Recognition of a DUF3168 domain by a designed minibinder

The target is a DUF3168 domain-containing protein from Rhodospirillales, and the sequence shown may be just one domain of it. Its site is a stretch of beta sheet with neighbouring helix and loop residues. The binder is a helical miniprotein of 81 residues.

Target sequence: MSPDASLAVQGAVFALLAADSGLGALIGPRLHDRRPEGAGFPHVVIGEASCLPDDSCTRAGQVHVLTLHAWSRYRGRAEAKRILAAMTAALHRQVPVLGGAHACVQARVTYGAVLDDGDGVTTHGVLRLRVVTEAITPHTT

Starting binder: GEYSQEEIQSVEDMLDFFVDEPEDREEIAAGLSPEQREKFERLLRYKDAVESGEISPEELLENGSEFEELYQETIRFLASQ

Computed backbone of the complex, before any changes:
Amino acid sequence: MSPDASLAVQGAVFALLAADSGLGALIGPRLHDRRPEGAGFPHVVIGEASCLPDDSCTRAGQVHVLTLHAWSRYRGRAEAKRILAAMTAALHRQVPVLGGAHACVQARVTYGAVLDDGDGVTTHGVLRLRVVTEAITPHTT
Amino acid sequence: GEYSQEEIQSVEDMLDFFVDEPEDREEIAAGLSPEQREKFERLLRYKDAVESGEISPEELLENGSEFEELYQETIRFLASQ
């Protein structure tokens, strides 16, 4: 049994965001799981899922955390805020199909915020996603 | 008052951040160093105080850039998971 559903979680999050028409209207196809060189704006990058420390990662279930990043060069913070809202609408309280040996119990957005990126022109949005998974037991005896 | 509209709007924009549930606040705090946790909890107290009307957004400007520095630093270390 795989103890780590991180890859499946990241893939499911990508699929939910890629399919969301509200987000697509804001960022077009600029959804990435690794920030490309010369990325166009606005864009979203999905951080890698990691398990919370201590008892959050057990053989029967896991708690995963992802940070989702939006970057915008529209003046002010409105575009970044709209992107975070669209991602929240696509992800909050969803139960995506993971496939394989894992099931999602719940995905929840736990915080969101916008900050300046330090270059005077780019706004950086961050969204924390908490995903609970459990292993699927294929043969019960 | 003595603060520009842009300064007040910037504070209000920063206070627009959200944390979903009380349990999520605790979970986030548990993953932080003691110094980072103190800053996170202080930021939440400012947000809650403005939302309740205990203080105004303008009051957060009275100490120069202290609130903005707290906010930017806090969100940055949360983002660096």

Every structure and every effect on binding described here is predicted by computation, not measured.

At the start, the loop after the binder's first helix lies along the target strand from R108 to A113, where binder F18 and D20 make backbone hydrogen bonds. The binder's fifth helix rests on target Y111, A113, L115 and V126, while acidic binder side chains pair with target K81, R93, R108 and R130. Each trial alters the working design, the best one so far, and is compared with it.

Trial 1 is A79->L, at a fifth-helix alanine that touches target V126. The variant is predicted to bind more tightly and becomes the working design. Leucine still meets V126, and its larger side chain may cover this nonpolar spot better. Changes elsewhere may also contribute: binder F18 reaches target L127 and binder D20 pairs with target R93, although the second helix loses some packing.

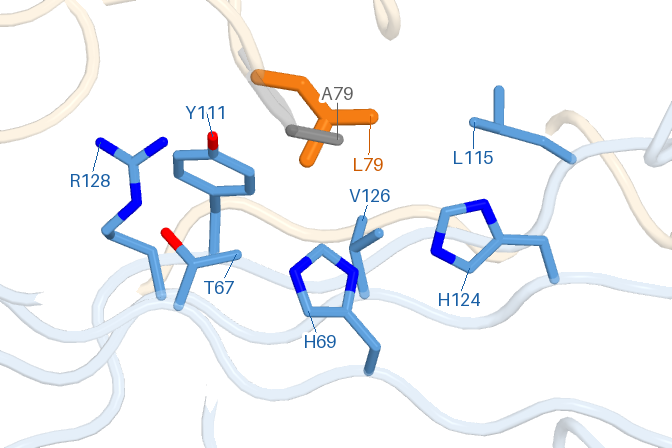
A79->L near target Y111, L115, V126 and R128, with the old side chain gray, the new one orange and target residues blue. Dashes in these pictures mark polar contacts in a single prediction; a bond that most other predictions lack is treated as absent in the text.

Trial 2, I75->V, shortens a fifth-helix side chain that lies against target A113 and L115. It underperforms by a wide margin in silico. Valine keeps the same partners, but the salt bridges from binder D13 to target R77 and from binder D20 to target R93 disappear. The extra carbon of isoleucine may help seat the helix so that distant contacts can form.

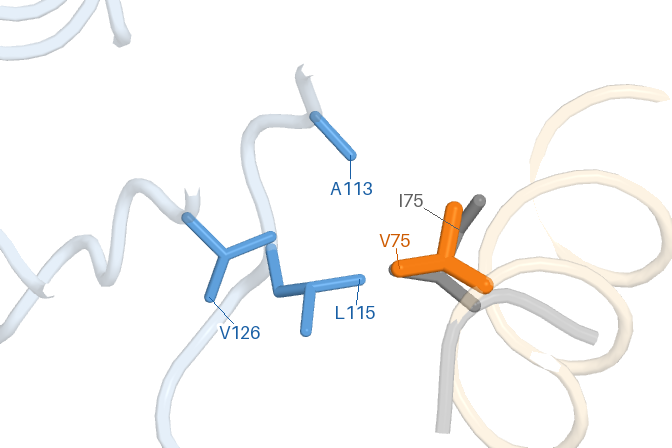
I75->V beside target A113, L115 and V126.

Trial 3 combines D20->Q/L78->M. In the binder loop, D20 pairs with target R93 and R108 and bonds to the backbone of target T110. In the fifth helix, L78 leans on target Y111, and its backbone bonds to target Y111 and R128. The pair outperforms the working design in silico, and both substitutions are carried forward. Q20 gives up the salt bridges, keeps the backbone bond and touches target H92. M78 retains leucine's contacts, while binder L79 gains packing against Y111 and backbone bonds to Y111 and R128. Flexible methionine may let the helix end settle better, though this trial alone cannot divide the credit.

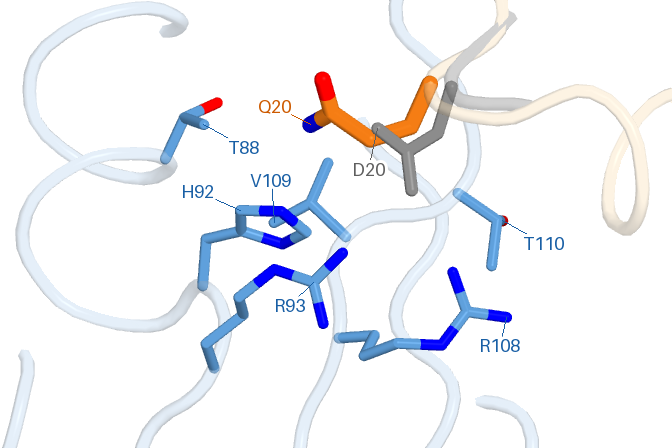
D20->Q among target H92, R93, R108 and T110.

Trial 4, M78->L, returns leucine to the position against target Y111 while keeping binder Q20. Binding is predicted to be much weaker. Leucine has the same partners as methionine, but binder L79 loses its backbone bonds to target Y111 and R128. Methionine therefore matters in this background, perhaps because an unbranched chain allows its neighbour to approach the sheet.

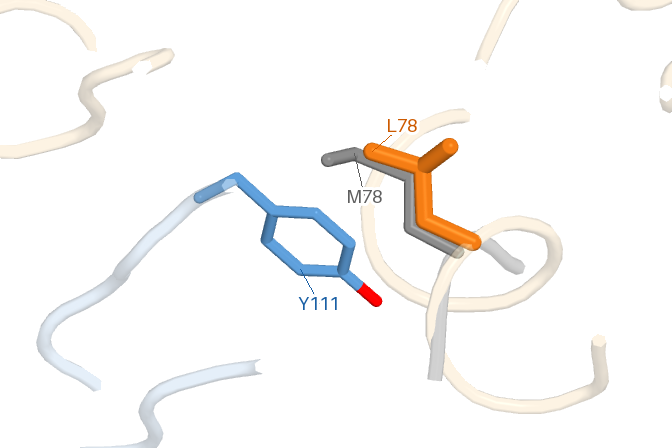
M78->L against target Y111.

Trial 5 is D13->G/Q72->W. D13, in the first helix, forms salt bridges with target R77 and K81, and Q72, in the fifth, only grazes target L115 and D116. The variant greatly underperforms in silico, and no reliable bound arrangement emerges. Glycine removes a charge and can loosen a helix, while tryptophan adds bulk at the rim. Either could be responsible.

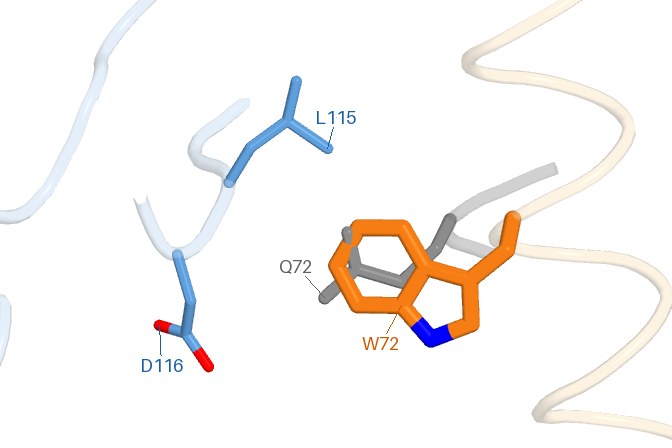
Q72->W near target L115 and D116, with the variant laid onto the working design's pose.

Trial 6 makes D24->Q/L79->R. D24, in the second helix, pairs with target R108 and touches target T110, while L79 lies on target Y111 and V126. The variant is predicted to bind far more weakly. The binder shifts, neither new residue holds a lasting contact, and binder E27 parts from target R130. Losing an acid and placing a charge on a nonpolar patch are both plausible causes.

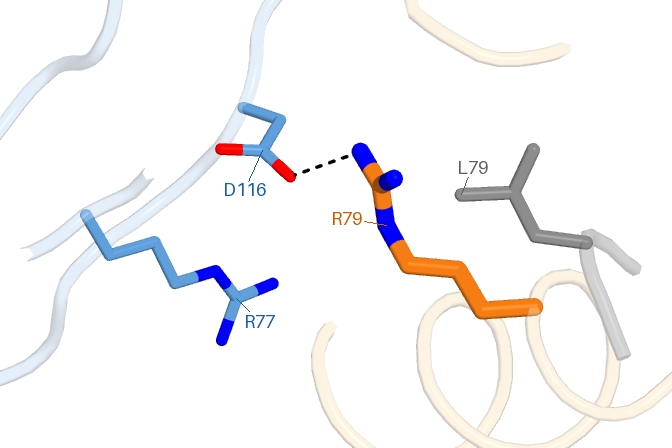
L79->R with target R77 and D116, the earlier binder laid onto the variant's pose.

Trial 7, E27->Y, replaces the second-helix glutamate that pairs with target R130. It underperforms heavily in silico. Tyrosine merely brushes target V65 and R130, so the ring apparently offers little in exchange for the salt bridge.

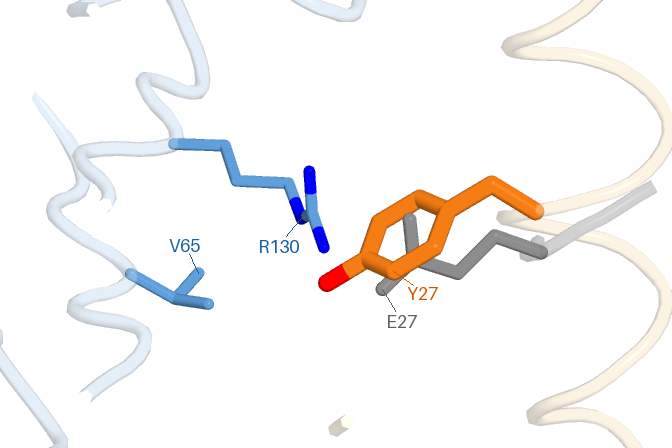
E27->Y near target V65 and R130.

Trial 8 tests M78->V, where methionine contacts target Y111 and bonds through its backbone to target Y111 and R128. The prediction is for much weaker binding. Valine still touches Y111 but loses those bonds, and binder L79 also loses its bond to Y111. A short, beta-branched residue suits a helix poorly and probably presents this backbone less well.

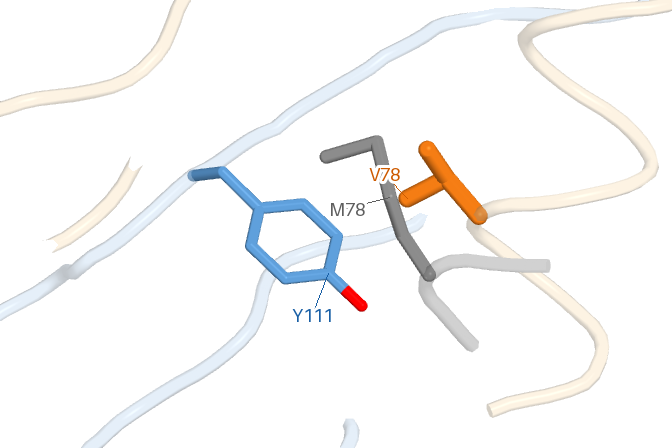
M78->V next to target Y111.

Trial 9 changes the first helix with S10->A/D13->E. S10 lies at the fringe of target R77, and D13 pairs with target R77 and K81. This variant is predicted to bind much more weakly. A10 has no stable contact, and E13 rests against R77 with no salt bridge. Charge alone seems insufficient when the side chain is longer, although the serine substitution may share the blame.

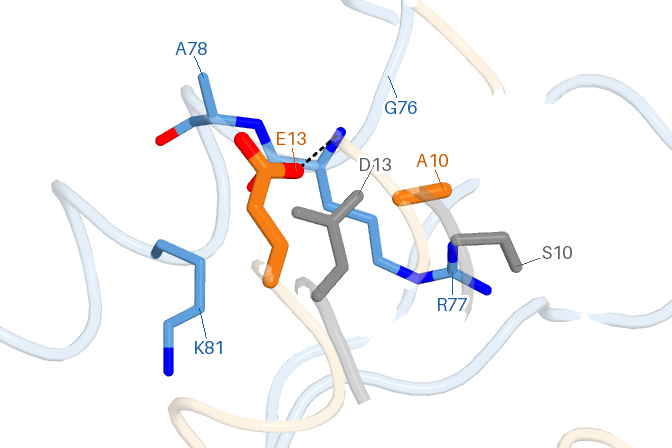
S10->A/D13->E near target R77 and K81.

Trial 10 is E23->G/M78->T. E23, in the second helix, has no persistent partner, whereas M78 sits on target Y111. The combination underperforms severely in silico and cannot be placed on the target with confidence. Both new residues favor helices less than the old ones, and threonine is branched like valine, but their effects cannot be separated.

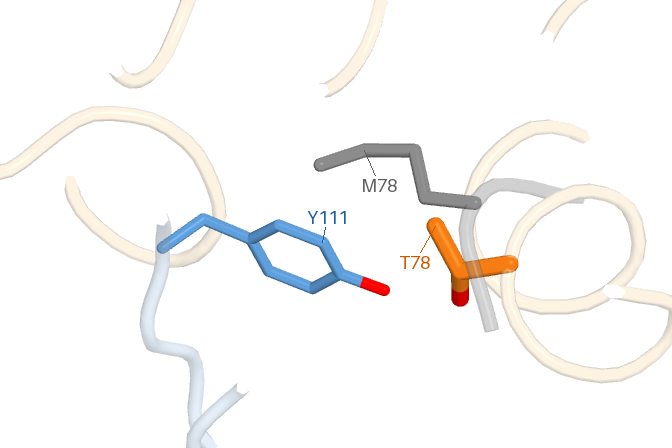
M78->T by target Y111, with the variant superimposed on the working design's pose.

Trial 11, Q72->R, puts a positive charge where glutamine skims target L115 and D116. Predicted binding is far weaker. Arginine remains just as peripheral and forms no salt bridge with D116. The contacts do not explain the loss.

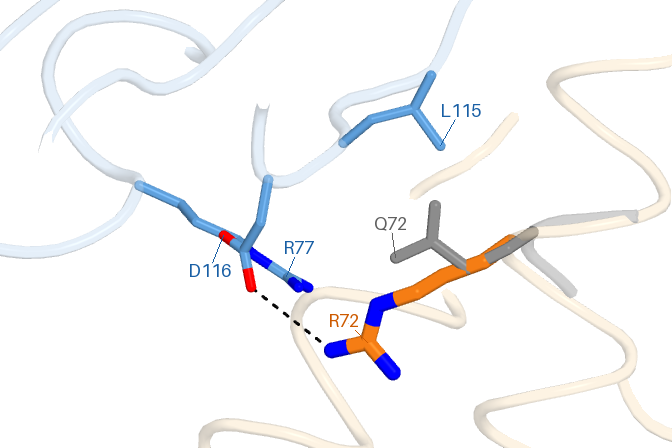
Q72->R near target R77, L115 and D116.

Trial 12, D13->N, neutralizes the partner of target R77 and K81 while preserving its size. The variant is predicted to bind more weakly. Asparagine hydrogen-bonds to target R77 and D116 and touches target V114, but the salt bridges are gone. These neutral contacts appear to compensate only in part.

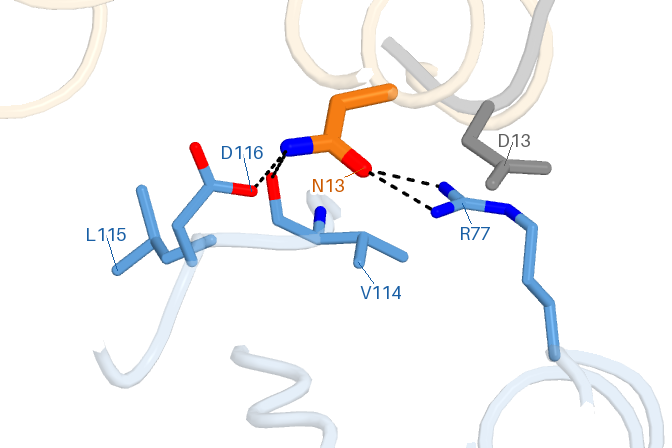
D13->N with target R77, V114 and D116, the earlier binder laid onto the variant's pose.

Trial 13 tries Q72->K, again at the glutamine bordering target L115 and D116. It underperforms by a large margin in silico. Lysine finds no steady partner, and the other contacts are unchanged, leaving no direct explanation. Since arginine fares similarly, added positive charge may be unwelcome near this arginine-rich site.

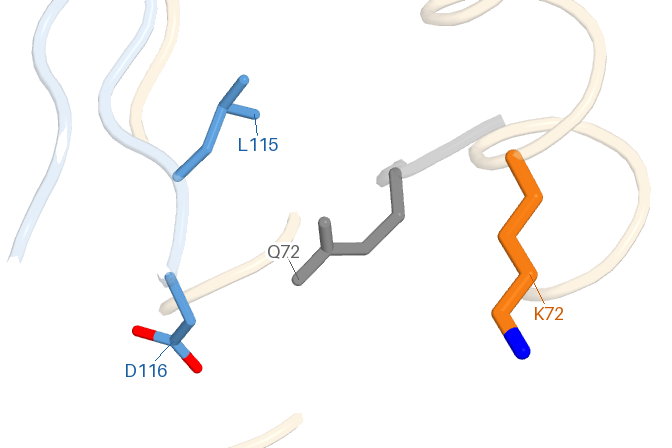
Q72->K beside target L115 and D116.

Trial 14 joins D13->K/Y71->F. D13 pairs with target R77 and K81, and Y71, in the fifth helix, hydrogen-bonds to the backbone of target V114. The variant is predicted to bind far more weakly. K13 lies against the like-charged R77, while F71 lacks the hydroxyl for that bond and meets target L115 instead. Binder D16 picks up interactions with R77 and V114, apparently too little to offset the charge reversal, the missing hydroxyl, or both.

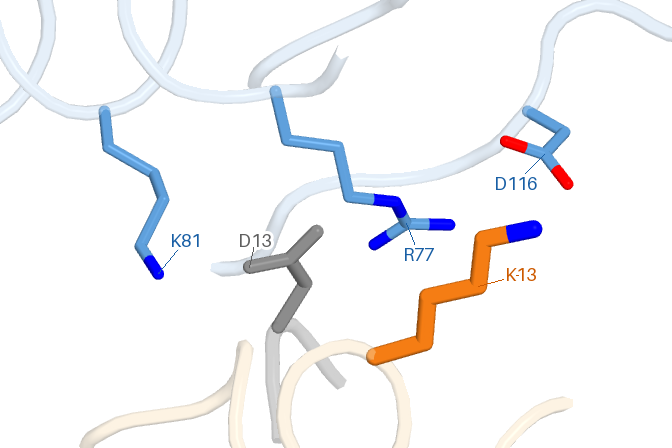
D13->K among target R77, K81 and D116.

Trial 15, F17->Y, adds a hydroxyl to a loop phenylalanine that rests on target A113. It greatly underperforms in silico. Tyrosine bonds to the backbone of target K81, A85 and G112 and touches target L84. However, binder D13 loses target R77, and binder D16 loses its salt bridge to K81. Accommodating the hydroxyl seems to draw the first helix away from its charged partners, so new contacts may come at the cost of better ones.

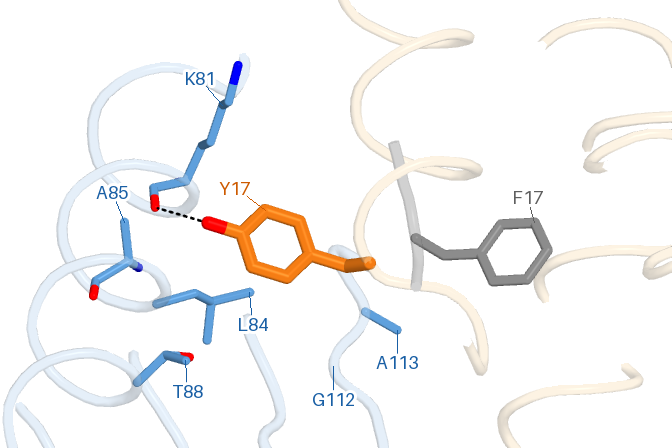
F17->Y near target K81, L84, A85, G112 and A113.

Trial 16, L79->A, restores alanine where leucine covers target Y111 and V126. Predicted binding is about the same, and the working design keeps leucine. Alanine retains the V126 contact and the backbone bond to Y111, while binder Q72 gains a bond to the backbone of target D116. The advantage of leucine in trial 1 may thus depend on the surrounding sequence.

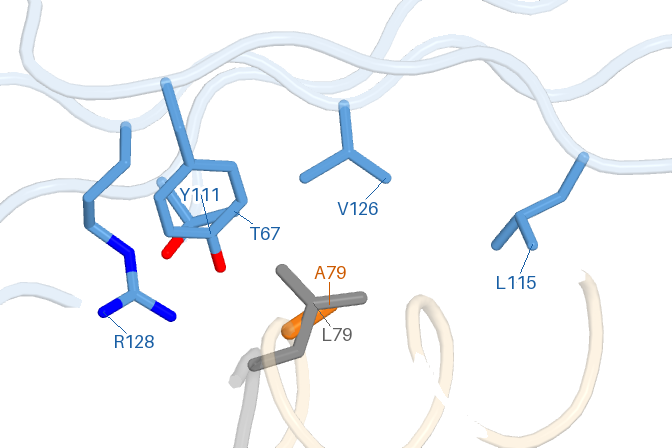
L79->A among target Y111, L115, V126 and R128.

Trial 17 makes D24->L, at the aspartate that pairs with target R108 and touches target T110. Binding is predicted to be much weaker, and the binder's placement becomes uncertain. Leucine has a similar shape but no charge, which suggests that the salt bridge helps anchor the second helix. The result of trial 6 is consistent with this.

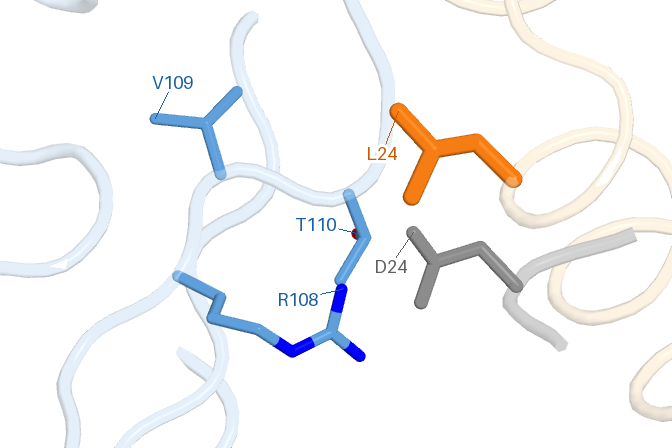
D24->L by target R108, V109 and T110, with the variant laid onto the working design's pose.

Trial 18 is F18->V/Y71->W. In the loop, F18 nestles among target V109, Y111, G112 and L127, with a backbone bond to G112, while binder Y71 bonds to the backbone of target V114. The pair underperforms sharply in silico and yields no dependable model of the complex. Valine probably leaves the ring's space unfilled, and tryptophan may not reproduce tyrosine's bond, but neither is tested alone.

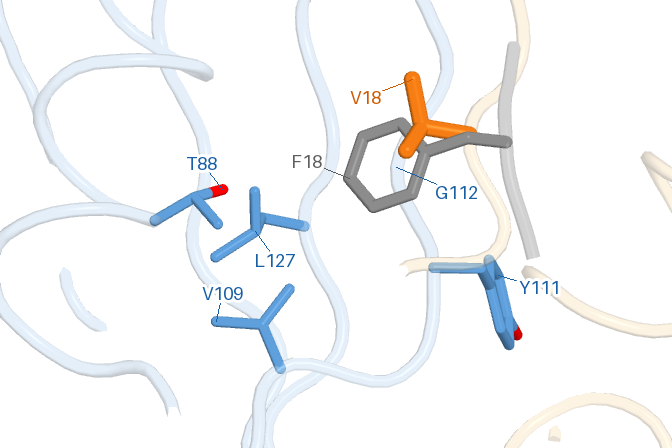
F18->V among target V109, Y111, G112 and L127.

The best design overall is that of trial 3, carrying D20->Q/L78->M/A79->L. It is predicted to bind far more tightly than the starting binder, and its interface is modelled with confidence.

Final binder: GEYSQEEIQSVEDMLDFFVQEPEDREEIAAGLSPEQREKFERLLRYKDAVESGEISPEELLENGSEFEELYQETIRFMLSQ

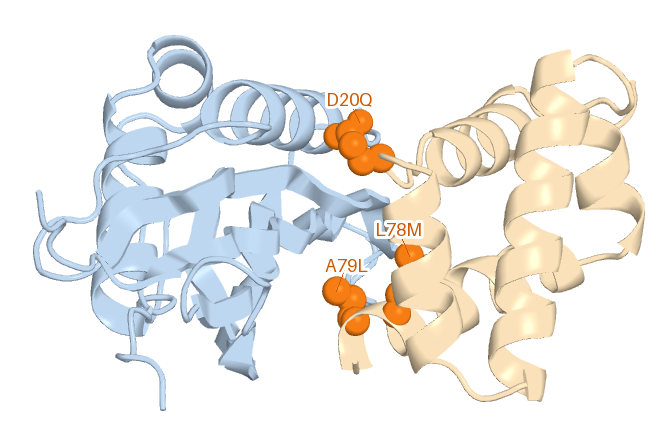
The whole final complex, with the target pale blue, the binder pale orange and the side chains of D20->Q/L78->M/A79->L as orange spheres.

Against this target, the predictions favor a binder with backbone hydrogen bonds and nonpolar packing at the centre and acids around the edge. In the preferred loop, binder F18 and Q20 bond to the backbone of target G112 and T110, and phenylalanine is favored over tyrosine at position 17. Glutamine at 20 has no demonstrated benefit of its own. On the fifth helix, the predictions prefer isoleucine to valine at 75, against target A113 and L115, and methionine to leucine or valine at 78, against target Y111. Position 79 accepts leucine or alanine in the final background. Binder F18 and Y71 appear worth keeping, although they are changed only in paired substitutions.

At the edge, the predictions favor binder D13 facing target R77 and K81, binder D24 facing target R108, and binder E27 facing target R130. They argue against removing these acids, against positive charge at binder position 72 and, less certainly, against glycine in the binder's helices or arginine at its position 79.